Researcher: A lysine on one of the target's helices pairs with an aspartate of our nanobody, beside a patch of greasy side chains. The target is a DUF1318 domain-containing protein from Rhodospirillaceae.

Target: MTPTPPTATAHRPGLRRAMLALMAGPVLALSLAAGTAPAAAQSLDQLRANGQVCERPDGLLHVLSGGPGVQQTVDQINQQRLSTYQQVARDTNTKIEQVRIISGEKLRAKYGGCP

Starting nanobody: QVQLQESGGGLVQAGGSLRLSCAASGNISRHYDMGWYRQAPGKERELVASIYIIMPPDYADSVKGRFTISRDNAKNTVYLQMNSLKPEDTAVYYCAAERLLYVSLRPLSEENYGYWGQGTQVTVSS

The two are predicted to dock like this:
């Protein structure tokens, strides 16, 4: 009691190929989403997971291992951190050294410090 | 001087959603680590979520995946989006800000170095 004719309707290869060609248009949207992923945030998470960076007491990252690309990423993050510390220091009339020490304590508590 | 004012609490059915807002005086959302705490009747106040200037947000295990903390620096406001609410989420919710200006000898402590709002009641009926 298993009629074969209903299952044969799915064997039209021409319709499948035409549908695949029409679906090529949406691929551009998927590429944009993939290309705009937060690569910088993923890179720091990866560096931490790999043990390649550590948190200094002064609120900046230190490179434990890796080549010039790791150092460049860390330098960019440290520049962004310093800009943030400077803004906080100005807005609160506080010495930047104090802002950096407090931030370093919090970062080391969350992610672990340098040996 | 920092002043915090919570809003958005209320009564909601289990499985529902609420968004709490914490409006802060001045530009403190850019300068302070901030968080949401809650206190259920007869219980100690507990940390729910923290949002930091330098670090990603942090969440209590009991709310991970259901609650999202965010901030809008233009409005100087921090939000707590609470989804999939459960009766055990019933509590008074407090917004808090840590004084980044002071040296802290310990990790963020609710009792020693923060500014607090007055609280907003969240009640989740079963």
């Amino acid at each position: 009691m298993t009629p074969t004719p209903p299952t044969a309707t799915a064997h039209r290869p021409g319709l499948r190929r035409a549908m695949l060609a029409l679906m090529a248009g949406p691929v551009l949207a998927l590429s944009l989403a993939a290309g705009t992923a937060p690569a910088a945030a993923q890179s720091l998470d990866q560096l931490r997971a790999n043990g390649q960076v550590c948190e200094r007491p002064d609120g900046l990252l230190h490179v434990l291992s890796g080549g010039p690309g790791v150092q460049q990423t860390v330098d960019q993050i440290n520049q962004q951190r310093l800009s943030t510390y400077q803004q906080v220091a100005r807005d609160t009339n506080t010495k930047i050294e104090q802002v950096r020490i407090i931030s370093g304590e919090k970062l080391r508590a969350k992610y672990g410090g340098c040996p | 001087q920092v002043q915090l004012q919570e809003s958005g609490g209320g009564l909601v059915q289990a499985g529902g959603s609420l968004r709490l807002s914490c409006a802060a005086s001045g530009n403190i959302s850019r300068h302070y680590d901030m968080g949401w705490y809650r206190q259920a009747p007869g219980k100690e106040r507990e940390l729910v979520a923290s949002i930091y200037i330098i670090m990603p947000p942090d969440y209590a295990d009991s709310v991970k995946g259901r609650f999202t903390i965010s901030r809008d620096n233009a409005k100087n406001t921090v939000y707590l989006q609470m989804n999939s609410l459960k009766p055990e989420d019933t509590a008074v919710y407090y917004c808090a800000a840590e004084r980044l200006l002071y040296v802290s000898l310990r990790p963020l402590s609710e009792e020693n170095y923060g500014y607090w709002g007055q609280g907003t009641q969240v009640t989740v009926s079963s």

Modeller: All structures here, and all verdicts on binding, are computed rather than measured. Numbering runs sequentially along each chain, not by an antibody scheme.

Researcher: In the binder's CDR1, His31 rests against target Asp91 and Thr92, while Pro57 in CDR2 has no lasting contact. What does H31G+P57I do?

Modeller: It gives a predicted loss, with no reliable placement on the target. Both mutations may loosen their loops, so the starting design remains the baseline.

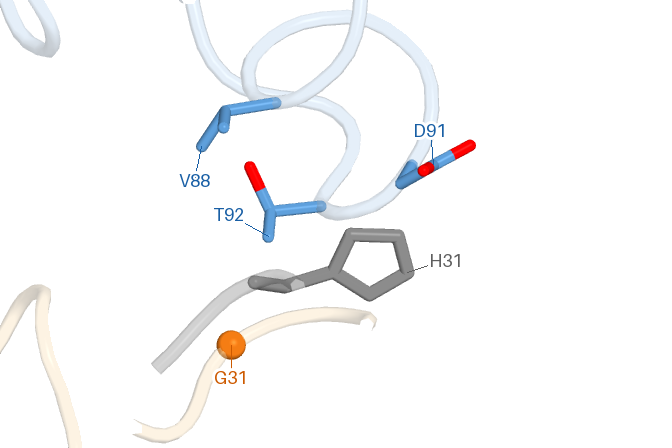
H31G near Val88, Asp91 and Thr92, with old side chains gray, new ones orange and target residues blue throughout. Throughout, dashed lines are the polar contacts of just the one model drawn; only those that persist from model to model count as bonds in the text.

Researcher: And Y52Q+I53S in CDR2? Tyr52 grazes target Lys110, and Ile53 brushes Thr84 and Val88.

Modeller: That mutant comes out behind in the prediction, its pose uncertain. Smaller, polar side chains may support the loop less well.

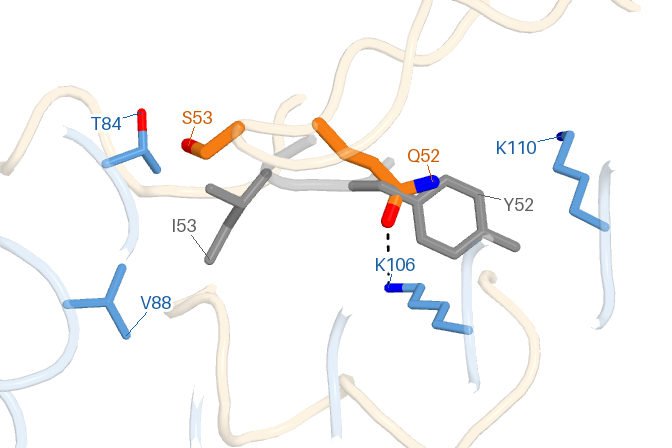
Y52Q+I53S near target Thr84, Val88, Lys106 and Lys110.

Researcher: What about D58W+L101E? Asp58 just reaches target Lys110, and CDR3's Leu101 sits against Thr92.

Modeller: The pair is computed to be unfavorable, with no dependable pose. Charging a packing leucine could be costly, as could losing an acid near a lysine.

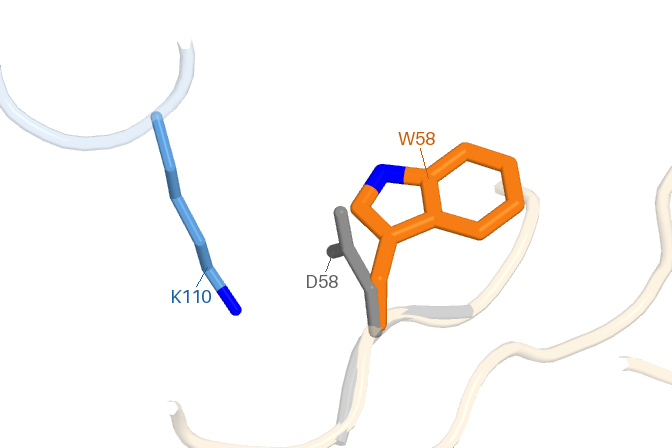
D58W overlaid on the baseline pose, beside target Lys110.

Researcher: Ile54 nestles against target Tyr85 and Leu107, while Leu100 skims Val88, Val99, Ile102 and Lys106. How does I54L+L100M fare?

Modeller: It falls behind in the prediction and has no clear docking position. Both swaps stay hydrophobic, so shape may matter.

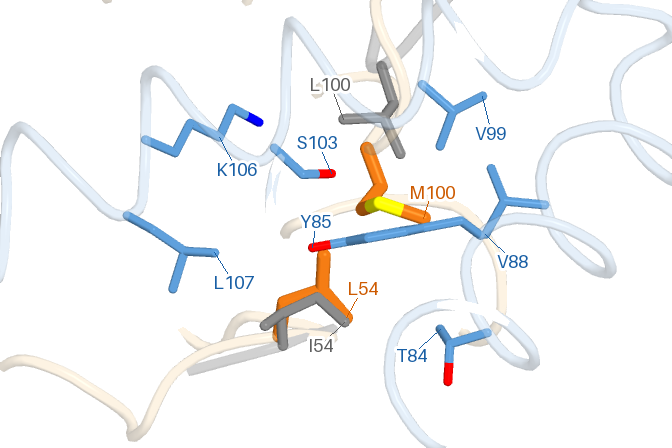
I54L+L100M overlaid on the baseline pose, near target Tyr85, Val88, Lys106 and Leu107.

Researcher: D33E+I54W+P57T alters that same Ile54, the free Pro57, and Asp33, which forms the salt bridge to target Lys106.

Modeller: The result is a predicted loss, without a trustworthy pose. Glutamate's extra length might misplace the charge, or tryptophan might crowd the helices.

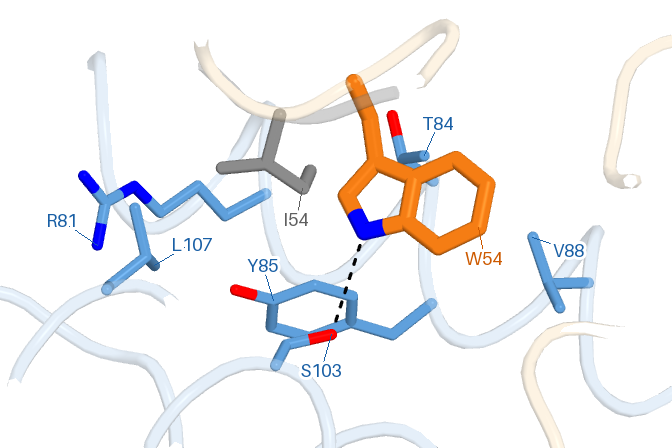
I54W near target Tyr85, Val88 and Leu107.

Researcher: What if I54L+P57L puts leucine at both the Tyr85 contact and that free proline?

Modeller: It is computed to be unfavorable, again with no settled placement. Both I54L mutants lose, but each carries another mutation, so the cause stays open.

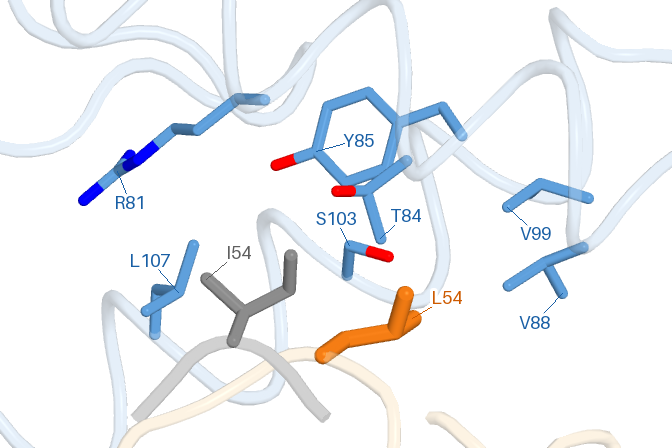
I54L near target Tyr85, Val88 and Leu107.

Researcher: Met55 lies across target Lys106, Leu107, Lys110 and Tyr111, and Pro56's backbone hydrogen-bonds to Lys110. What of M55L+P56G?

Modeller: It comes out behind in the prediction, and its contacts are unresolved. Glycine may free a turn that proline holds in shape.

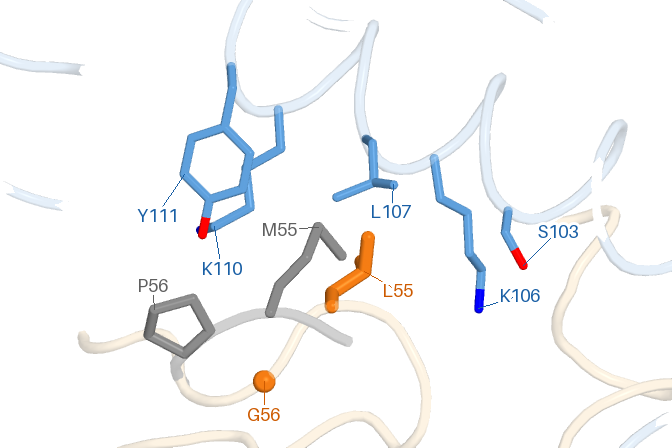
M55L+P56G near target Lys106, Leu107, Lys110 and Tyr111.

Researcher: I54E+D58W replaces the isoleucine on target Tyr85 and Leu107, and the aspartate near Lys110. Where does that land?

Modeller: On a predicted loss, with no convincing pose. Burying a charge against greasy residues is plausibly costly, though tryptophan may contribute.

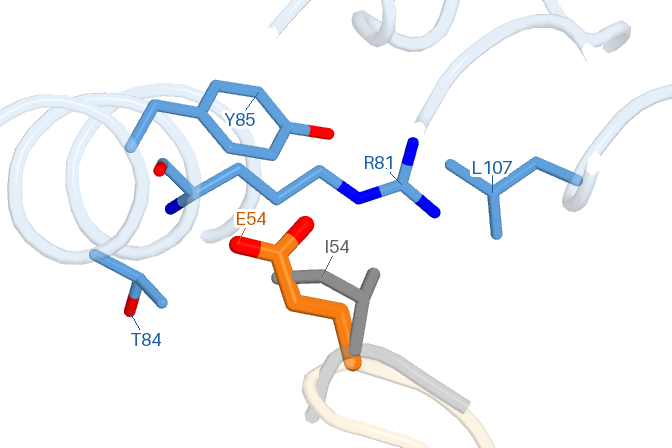
I54E overlaid on the baseline pose, near target Tyr85 and Leu107.

Researcher: CDR1's Arg30 only brushes target Gln87, Val88 and Asp91, and Leu100 is similarly loose around Val88 and Lys106. What does R30F+L100F give?

Modeller: A large predicted gain, making it the baseline. The binder shifts, and Phe30 packs against Gln87, Val88 and Asp91. Phe100 presses on Val88 and Lys106, hydrogen-bonding to the lysine through its backbone, while Met55 leaves Lys106. The rings probably fill loosely occupied space around Val88, though neither can be credited alone.

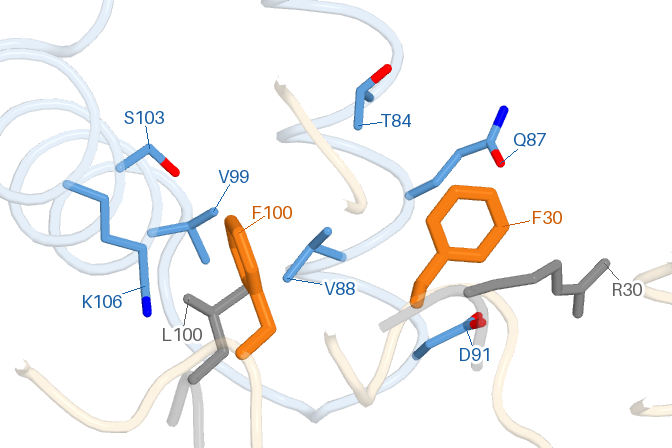
R30F+L100F near target Gln87, Val88, Asp91 and Lys106.

Researcher: From there, consider H31A+M55L. His31 contacts target Asp91 and Thr92, and Met55 covers Leu107, Lys110 and Tyr111.

Modeller: This comes out ahead in the prediction, and both mutations join the baseline. Ala31 hardly reaches Thr92, and Leu55 keeps just Leu107. In the shifted pose, however, Asn27 and the Phe30 backbone hydrogen-bond to Asp91, and Asp33's salt bridge to Lys106 is in place. Trimming these side chains may let CDR1 settle better.

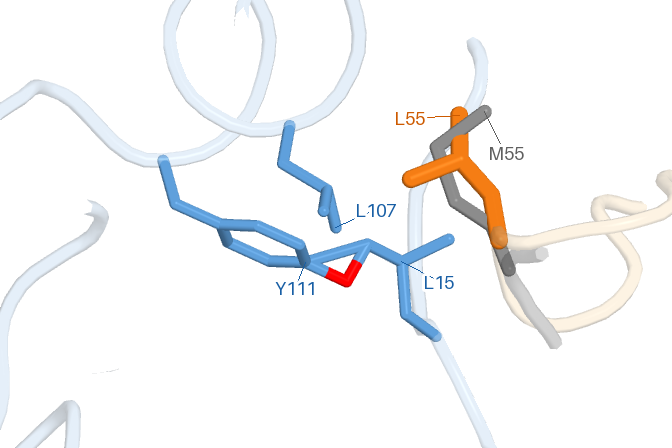
M55L near target Leu107 and Tyr111, with the old binder overlaid on the new pose.

Researcher: Pro56 now grazes target Tyr111. Phe100 lies on Val88, Ser103 and Lys106, with its backbone bond. How about P56V+F100W?

Modeller: It is computed to be strongly unfavorable, with no credible pose. Tryptophan may be too bulky here, or the CDR2 turn may need proline.

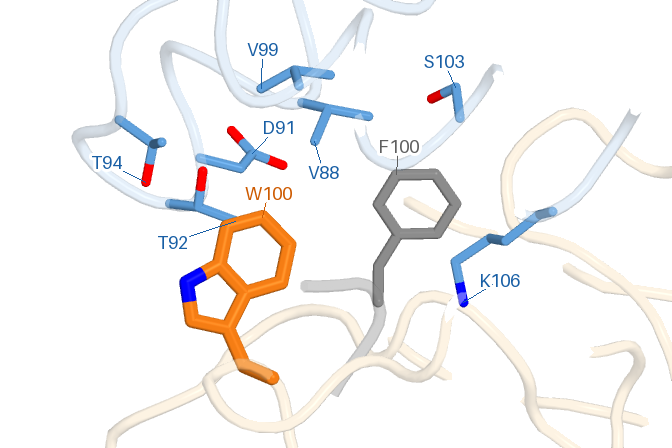
F100W overlaid on the baseline pose, near target Val88, Ser103 and Lys106.

Researcher: And I54V+Y102F? Ile54 still touches target Tyr85 and Leu107, while CDR3's Tyr102 has no stable partner.

Modeller: The prediction is essentially unchanged, so the baseline stands. As the pose moves, Val54 keeps Tyr85 and exchanges Leu107 for Ser103 and Lys106, while Phe102 stays unengaged. Valine branches like isoleucine, which may explain why it is tolerated.

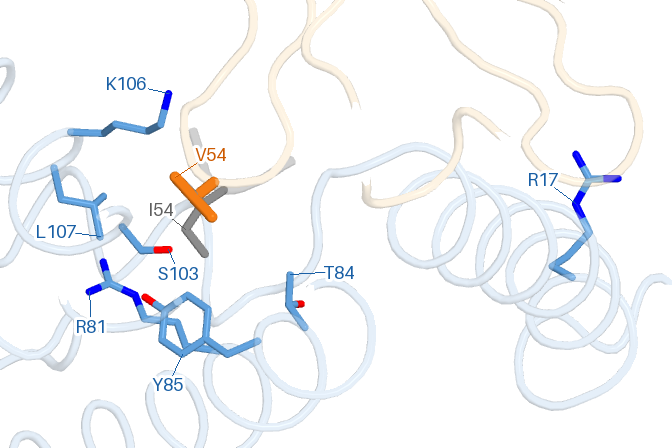
I54V near target Tyr85, Ser103, Lys106 and Leu107.

Researcher: I54V+L105S+Y113A combines that swap at Tyr85 and Leu107 with two in CDR3. Leu105 lacks a regular contact, and Tyr113 brushes target Pro5.

Modeller: That brings a predicted gain, and all three enter the baseline. The pose shifts, Val54 again meets Tyr85, Ser103 and Lys106, and Leu101 loses Val99. Neither Ser105 nor Ala113 holds on to the target. Since the other valine mutant is level, these two may help indirectly, but the contacts don't show how.

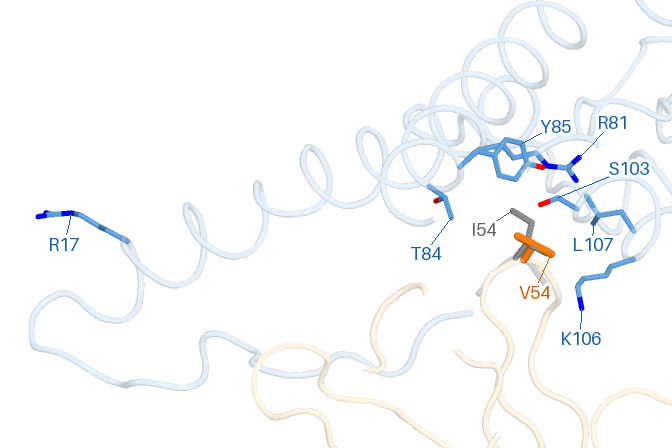
I54V among target Tyr85, Ser103, Lys106 and Leu107.

Researcher: Phe30 now spans target Thr84, Gln87, Val88 and Asp91, keeping its backbone bond, and Tyr102's backbone bonds to Lys106. What does F30I+Y102D do?

Modeller: It comes out behind in the prediction. Asp102 keeps the backbone bond, but Ile30 holds only Gln87 and Val88. Both CDR1 hydrogen bonds to Asp91 disappear, as does Val54's contact with Ser103. Isoleucine probably covers too little of the helix.

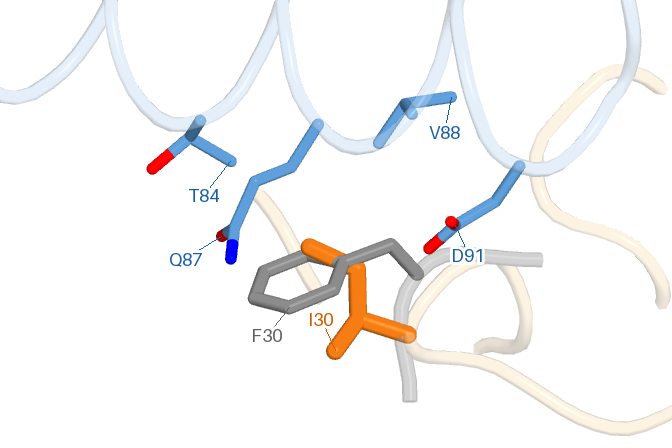
F30I near target Thr84, Gln87, Val88 and Asp91.

Researcher: F30L+P56H changes that same ring, along with Pro56, which now rests on target Tyr111. What happens?

Modeller: The predicted loss is large. In a shifted pose, Leu30 keeps the backbone bond to Asp91 but packs only against Gln87 and Val88, and Asn27 loses its bond. His56 hydrogen-bonds to Asp45 and, through its backbone, to Tyr111. These new bonds apparently cannot offset losing the ring, the proline or both.

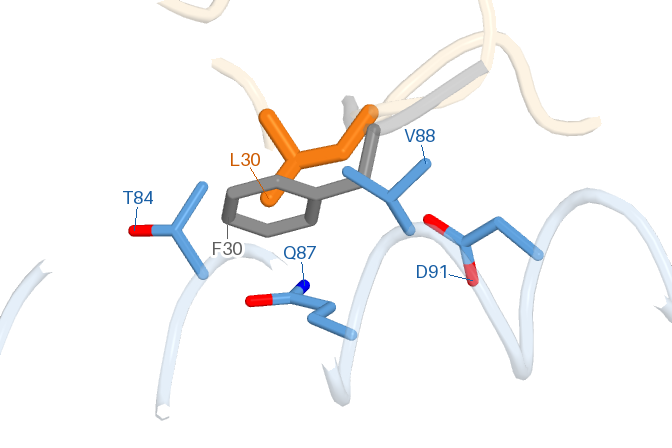
F30L near target Thr84, Gln87, Val88 and Asp91, with the old binder overlaid on the new pose.

Researcher: Which design is best overall?

Modeller: The one carrying R30F+H31A+I54V+M55L+L100F+L105S+Y113A. It is far ahead of the start in the prediction, with a confidently modelled interface.

Its sequence: QVQLQESGGGLVQAGGSLRLSCAASGNISFAYDMGWYRQAPGKERELVASIYIVLPPDYADSVKGRFTISRDNAKNTVYLQMNSLKPEDTAVYYCAAERFLYVSSRPLSEENAGYWGQGTQVTVSS

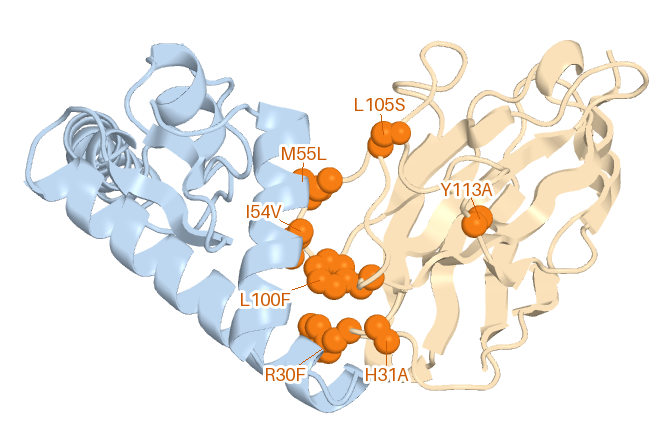
The final complex, with the target pale blue, the binder pale orange and the changed side chains as orange spheres.

Researcher: So what does this target want from a binder?

Modeller: The predictions favor phenylalanines at binder positions 30 and 100, both against target Val88. Target Asp91 takes hydrogen bonds from Asn27 and the Phe30 backbone, with a small alanine at 31. Target Lys106 takes Asp33's charge and backbone bonds from positions 100 and 102.

Around these, the predictions favor compact hydrophobic residues: valine or isoleucine at 54 against Tyr85, Leu55 against Leu107 and Lys110, Pro56 against Tyr111, and Leu101 against Thr92, Thr94 and Ile102.

They disfavor mutants with aliphatic residues replacing Phe30, tryptophan at 54 or 100, acids at 54 or 101, or either CDR2 proline removed. Each of those changes comes with other mutations, so treat them as cautions rather than rules.